The binder covers a surface of a cyanovirin-N domain-containing protein from Aspergillus that is built mostly of β-strands. At its centre lies a nonpolar patch of methionine, leucine, cysteine and proline, bordered by basic side chains and a pair of aspartates. The binder, a 74-residue minibinder, lays two helices across it. Structures and outcomes alike are computed, each effect being judged from a model's rating of the predicted interface, with nothing measured in a laboratory.

Target sequence: MFHRSSKNIRIRHKAGSAMLLADAEDMNGSYTPNCVPLDDLIGVKDGQLVWGGSDFIDSVGAGRIYLEDTQHGPKMVAEVAKGDGSREIQTIELSEKIANVGGRLQYIDR

Starting binder: QRRREEEEAERYRRYKRMARYMNRMLDWLEEERRRNEDEERRREYEIAMRAFRELLREFIEEMEREDEEEERRQ

The predicted pose of the binder on its target:
Amino acid sequence: MFHRSSKNIRIRHKAGSAMLLADAEDMNGSYTPNCVPLDDLIGVKDGQLVWGGSDFIDSVGAGRIYLEDTQHGPKMVAEVAKGDGSREIQTIELSEKIANVGGRLQYIDR
Amino acid sequence: QRRREEEEAERYRRYKRMARYMNRMLDWLEEERRRNEDEERRREYEIAMRAFRELLREFIEEMEREDEEEERRQ
């Protein structure tokens, strides 16, 4: 639940990239900077956002990406292109695979 | 128009490479700290990690500052 120990959580969507930015609390109570390239961790399969893939941003194009706060943490919301030319809103819960480990936001591959 | 898009793509590639590099360096420093049984050596790695976190902060601030400038130009 990295959002409970992090602040200034936002997504930078510029120039065909998506980065998760946040200040995460370390073991001393200090907030340390984090920059996580989400397009190295998230892809698209069958029009849906999936962990373990890459380059989901290629399916977003000029579409919007933003965060919604939920009781389970920040949910990334993105407009994703489908194979038939239509676009649909897809979501992925960032806390599902991203954790704060001593002030560093890390991808938990399980 | 084309030139502007090309400059944006090059900046994106540069930022992404830098973020990956900094994350890998922090991973490496953390691993070296864990491997060392010598407390003084572990402290040296911790100091290096702290300095690198400050460099990352500066990188993020510069990146966002350039984004704001780009928005003003558009």

Each variant is made from, and compared with, the best design so far, called the template. All changes are in the binder.

Variant 1 makes the change K16R in helix 1, where the lysine rests on target M19 and forms a salt bridge with target D39. Predicted binding is essentially unchanged, and the template stays. The arginine hydrogen-bonds to the backbone of target D39 and pairs with target D40 and D55, while binder A19 meets target P37. One way of engaging this acidic patch apparently substitutes for another.

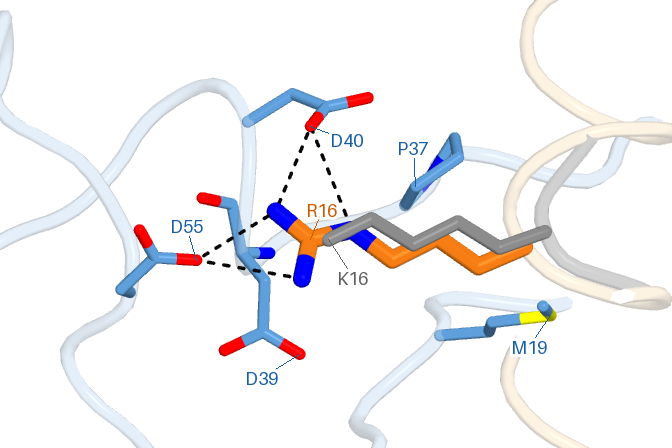
K16R beside target M19, D39, D40 and D55, with the old side chain in gray, the new one in orange and target residues in blue. Here and below, any dashes link polar atoms that lie close in one sampled model; the discussion ignores those that don't recur across predictions.

Variant 2, I60N, replaces a helix 2 isoleucine that lies against target C35. The change is predicted to be neutral for binding and is not kept. The asparagine hydrogen-bonds to the backbone of target N34, which may compensate for the lost nonpolar contact.

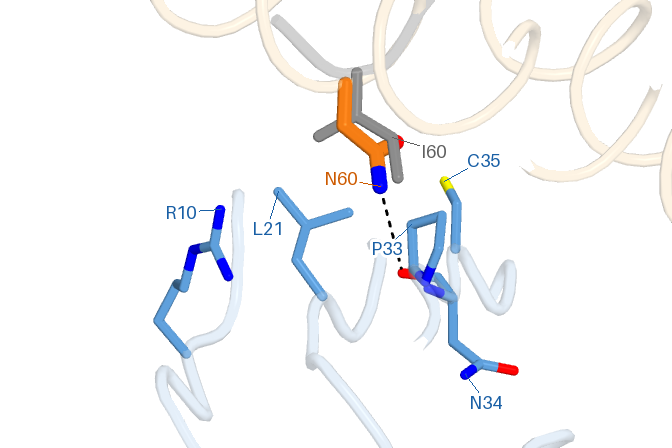
I60N near target P33, N34 and C35.

Variant 3 combines A19E, R53I and L56I. In helix 1, A19 grazes target M19, C35 and P37; in helix 2, R53 touches target T32 and L56 touches target P33. The combination is predicted to impair binding greatly and is discarded. The binder can no longer be placed reliably, so its contacts are unknown. A charge facing the nonpolar patch is a plausible cause, but none of the changes is isolated.

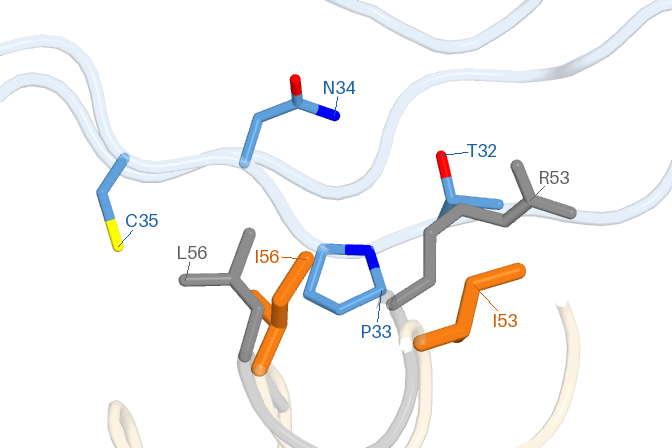
R53I and L56I with target T32, P33, N34 and C35.

Variant 4 carries A19K, L26F and E64K. A19 faces the central patch, L26 in helix 1 leans on target R104, and E64 in helix 2 pairs with target R10 and touches target L21. Predicted binding is severely impaired, and the template stands. Again no dependable arrangement emerges. Lysine at 64 could repel target R10, lysine at 19 could be costly to bury, and phenylalanine could crowd target R104, but their shares cannot be separated.

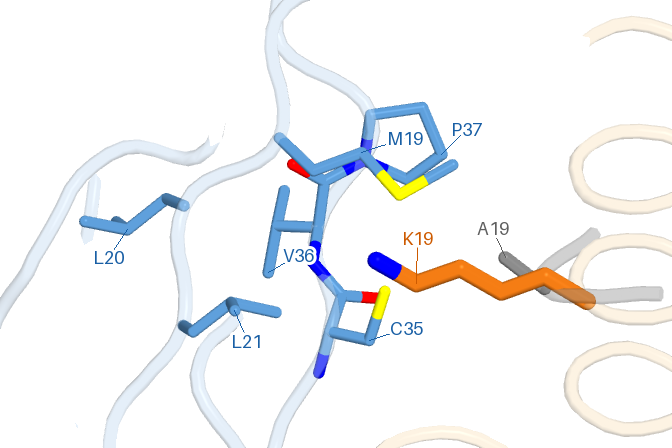
A19K, with the variant laid onto the earlier design's pose, near target M19, C35 and P37.

In variant 5, D67E lengthens a helix 2 aspartate that pairs with target R12 and touches target K14. No appreciable effect on binding is predicted, so D67 remains. Glutamate keeps the salt bridge and lies along both target side chains, which suggests that these flexible partners absorb the extra length.

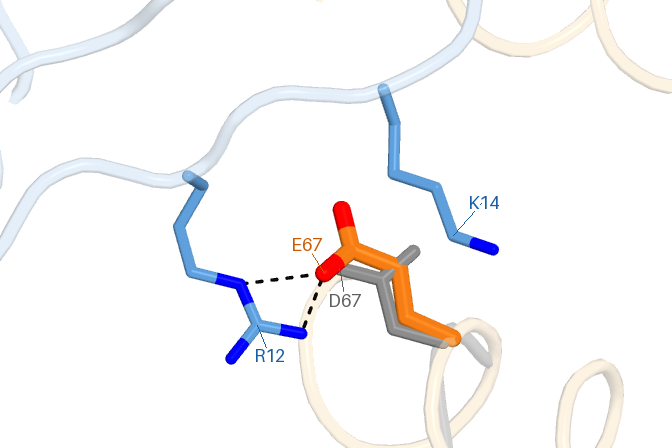
D67E with target R12 and K14.

Variant 6, F59Y, adds a hydroxyl to a helix 2 ring that only brushes target C35. This is predicted to impair binding and is dropped. The tyrosine makes no lasting contact with the target, although binder A19 now rests on target C35. The hydroxyl may sit poorly in nonpolar surroundings, but the contacts alone do not explain the loss.

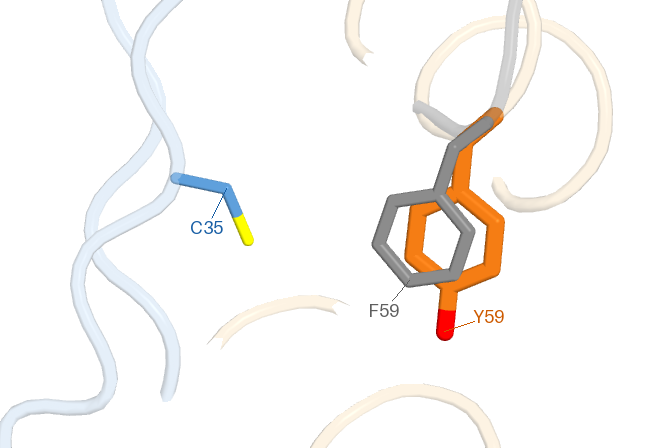
F59Y beside target C35.

Variant 7 makes the helix 1 changes Y12M, K16R and D27L. Y12 lies on target A15 and S17, K16 engages target M19 and D39, and D27 forms a salt bridge with target R104. Binding is predicted to match the template's, and the set is not adopted. The methionine adds target K14 to the tyrosine's partners, the arginine again reaches the acidic patch, and the leucine lies against target R104. Either each change is tolerated or their effects cancel.

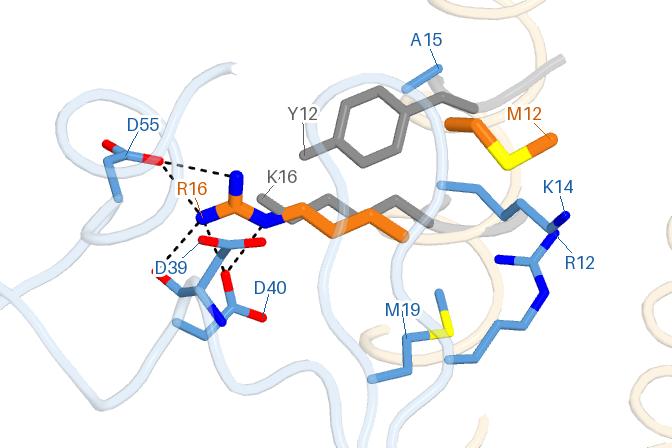
K16R and Y12M with target K14, A15, M19, D39, D40 and D55.

Variant 8, Y15F, removes the hydroxyl from a helix 1 tyrosine in marginal contact with target R12 and M19. Predicted binding holds steady, and the template is retained. The phenylalanine settles on target M19 and C35, but binder M63 loses target M19 and L21, so packing seems to be redistributed with little net gain.

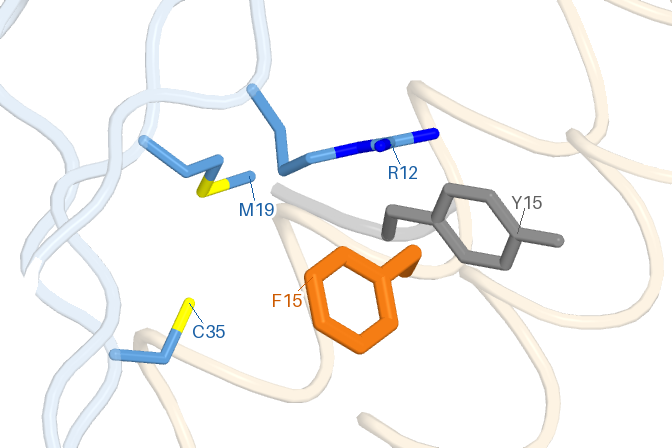
Y15F with target R12, M19 and C35.

Variant 9 brings together A19L, L56Y and F59H. A19 and F59 both skim target C35 in the central patch, and L56 rests on target P33. The changes are predicted to impair binding and are left behind. The binder adopts a different pose in which none of the new residues holds a stable contact. Larger side chains at 19 and 56, or a more polar ring at 59, may not fit the original arrangement.

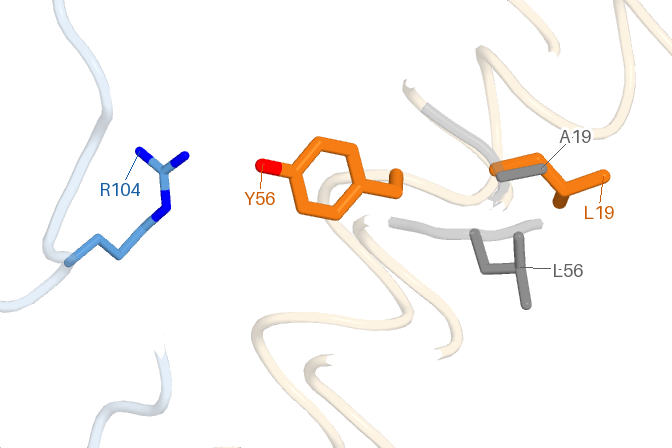
L56Y and A19L, with the old binder laid onto the new pose and target R104 drawn.

Variant 10 is N23A. This helix 1 asparagine hydrogen-bonds to the backbone of target C35, and its own backbone bonds to target R104. The single change is predicted to impair binding sharply, so N23 stays. Alanine has no persistent contact with the target. The asparagine's amide probably fixes the helix against the strand, a directional role that a methyl group cannot fill.

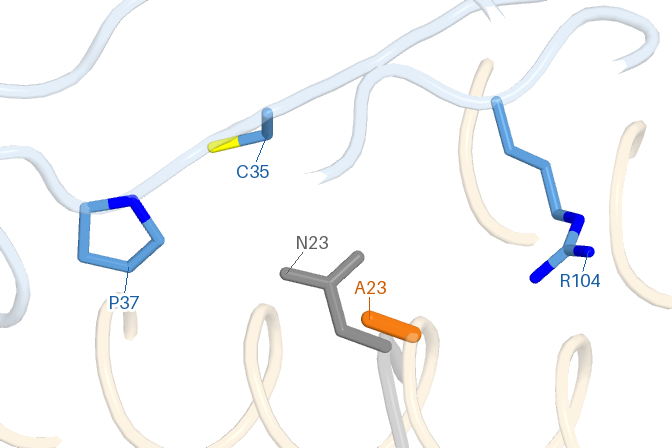
N23A with target C35, P37 and R104.

Variant 11, Y15V, puts a small branched residue in place of the tyrosine lying just within reach of target R12 and M19. The prediction is for similar binding, and Y15 is kept. Valine touches target M19 as binder M63 lets go of it. Taken with Y15F, this suggests that neither the hydroxyl nor the ring is essential.

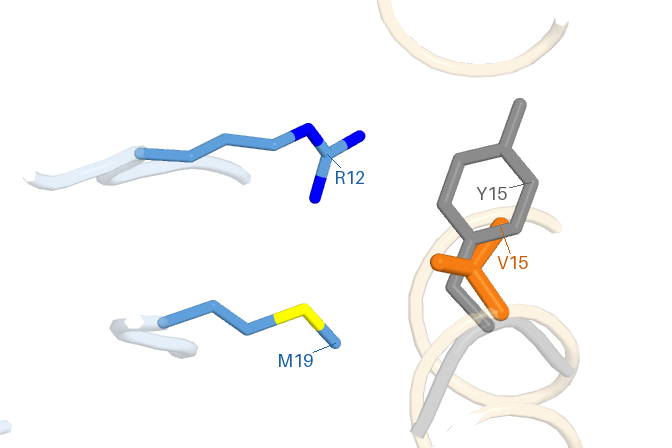
Y15V with target R12 and M19.

Variant 12, R53N, shortens the helix 2 arginine that rests against target T32. It is predicted to improve binding and becomes the template. The asparagine contacts both T32 and P33 of the target. Elsewhere, binder R57 pairs with target D23, binder E8 pairs with target K14, and binder D27 hydrogen-bonds to target Q106, while binder E30 loses its salt bridge to target R104. A compact, neutral side chain may let the helices seat more favorably.

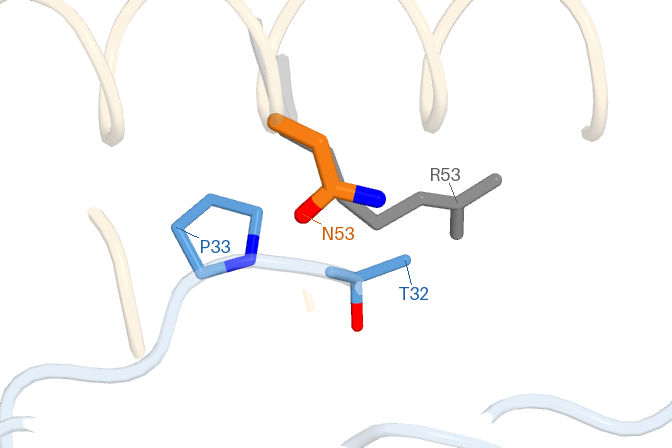
R53N with target T32 and P33.

Variant 13 introduces E8Q, K16H and E71D. E8 in helix 1 and E71 in helix 2 both pair with target K14, E8 also touches target A15, and K16 engages target S17, M19 and D39. Predicted binding neither rises nor falls appreciably, and the template is unchanged. The glutamine holds no regular contact, and the aspartate preserves its salt bridge. The histidine hydrogen-bonds to target S17 and lies on target M19, P37 and D39, perhaps offsetting the lost charge pairs.

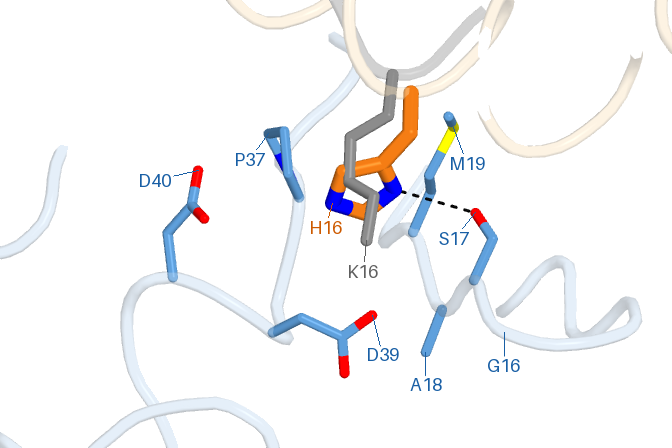
K16H with target S17, M19, P37 and D39.

Variant 14, D67V, removes the carboxylate that pairs with target R12 from a residue that also touches target K14. Binding is predicted to stay about level, and the change is not taken up. Valine makes only glancing contact with target R12, while binder E8 parts from target K14 and A15. The salt bridge at 67 seems to contribute little, as is common for exposed charge pairs.

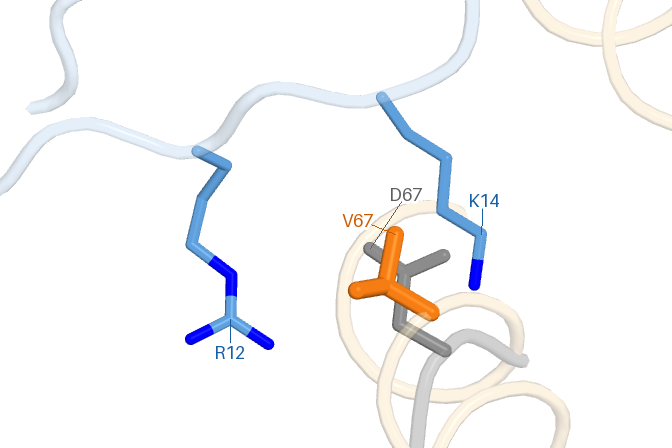
D67V with target R12 and K14.

In variant 15, K16V replaces the lysine that lies across target S17 and M19 and pairs with target D39. This makes little difference to predicted binding, and the lysine is retained. Valine keeps only the contact with target M19. Given the results with arginine and histidine, position 16 appears permissive, with no strict need for a positive charge.

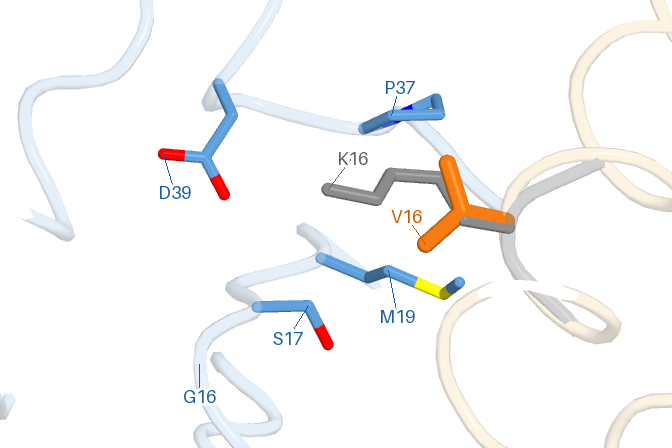
K16V with target S17, M19 and D39.

Variant 16, E8S, shortens the glutamate that pairs with target K14 and touches target A15. Predicted binding is much as before, so the template stays. Serine scarcely reaches either residue, which suggests that these peripheral contacts are dispensable.

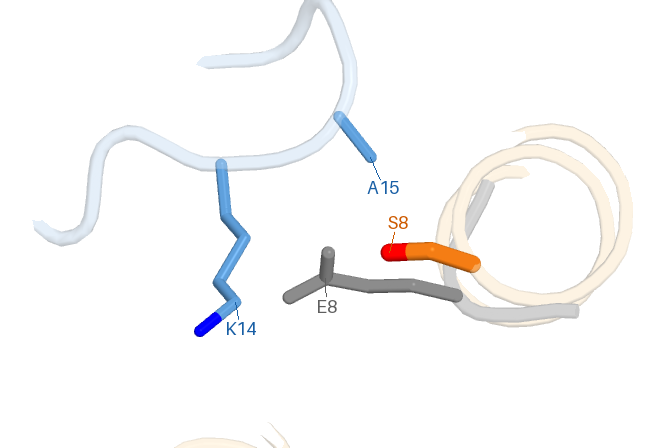
E8S with target K14 and A15.

Variant 17 combines Y12M, E30L and E71D. Y12 lies on target K14 and A15, E30 in helix 1 has no stable partner in this template, and E71 pairs with target K14. Together the changes are predicted to improve binding, and all three join R53N in the template. The methionine contacts target R12 and A15, the leucine packs against target V101 and R104, and the aspartate keeps the salt bridge. New contact at position 30 is a plausible explanation, since Y12M and E71D each appeared in neutral combinations, but no variant isolates it.

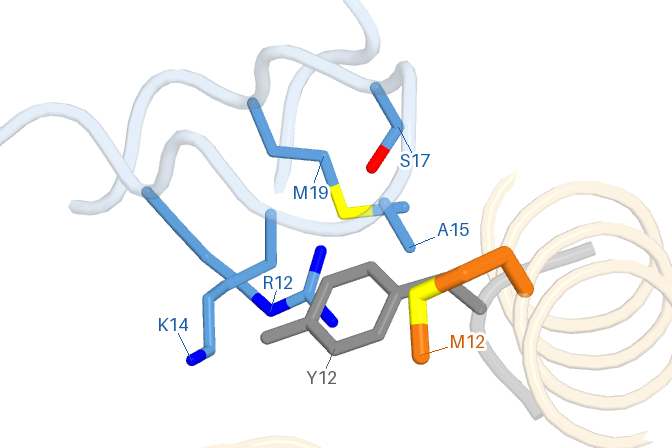
Y12M with target R12, K14, A15, S17 and M19.

Variant 18, L30Q, puts an amide in place of the leucine resting on target V101 and R104. The two are predicted to bind about equally, and leucine stays. Glutamine still lies against target R104 and hydrogen-bonds to target Q106 and the backbone of target V101 and G102. This site can apparently be engaged by either packing or hydrogen bonds.

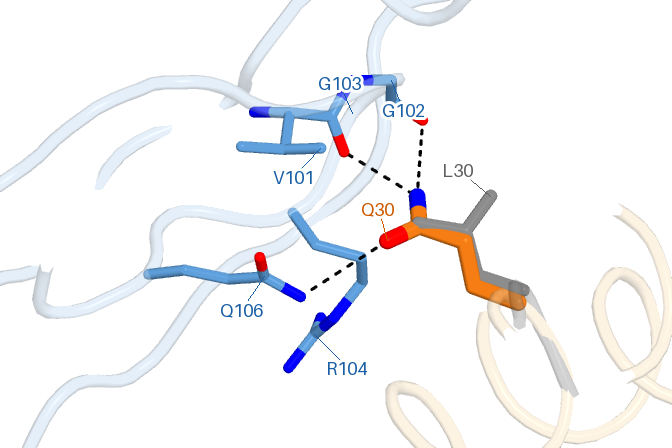
L30Q with target V101, G102, R104 and Q106.

Variant 19 applies D67V to the current template, where the aspartate again pairs with target R12 and touches target K14. Here the change is predicted to improve binding, and it is carried forward. Valine itself only grazes target K14, but helix 1 shifts its contacts: binder E8 pairs with target K14, binder A9 meets target A15, and binder M12 trades target R12 and A15 for target H13. The valine's own contacts do not explain the gain. Since the same change is neutral in variant 14, the benefit is probably indirect and dependent on the surrounding sequence.

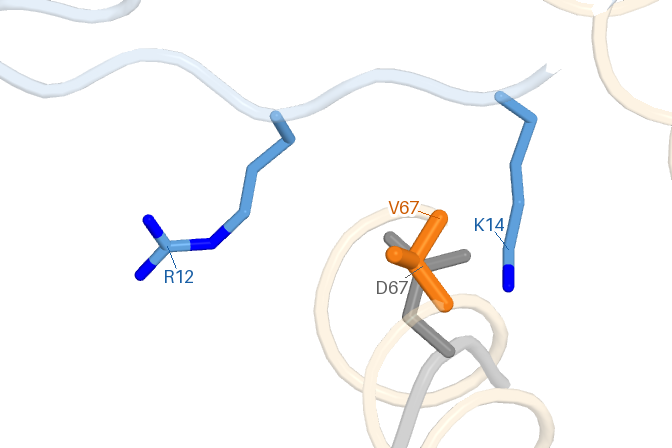
D67V beside target R12 and K14.

The best design is variant 19, which carries Y12M, E30L, R53N, D67V and E71D. Its interface is modelled with confidence, and its predicted binding is greatly improved over the start.

Final binder: QRRREEEEAERMRRYKRMARYMNRMLDWLLEERRRNEDEERRREYEIAMRAFNELLREFIEEMEREVEEEDRRQ

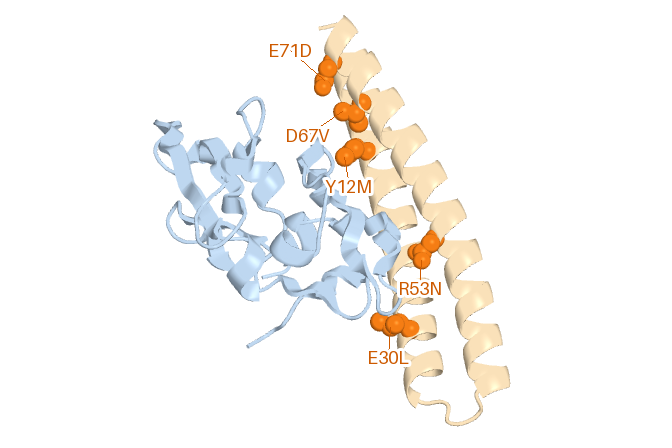
The whole final complex, with the target in pale blue, the binder in pale orange and the side chains that differ from the start as orange spheres.

The predictions favor a binder that holds the central strands with a hydrogen bond and close nonpolar packing. The clearest single requirement is binder N23, whose amide bonds to the backbone of target C35. Binder L56, I60 and M63 cover target P33, C35, L21 and M19, although asparagine also serves at 60. At 53, beside target T32 and P33, asparagine is favored over arginine. Binder L26, D27 and L30 surround target R104, with leucine or glutamine equally suitable at 30, while binder M12 lies along the target's turn around G16.

Around this centre, the modelled charges are complementary: binder K16 and R20 face the target's D39 and D40 patch, binder R57 faces target D23, and binder E64, E68, E70 and D71 face the target's R10, R12 and K14 ridge. Binder positions 8, 15 and 16 accept varied side chains, and valine at 67 matches or betters aspartate depending on the background. The predictions disfavor trimming N23 to alanine or adding a hydroxyl to F59. They also advise caution with larger or charged residues at 19, replacements of L56 and charge reversal at 64, although those changes are tested only in combination.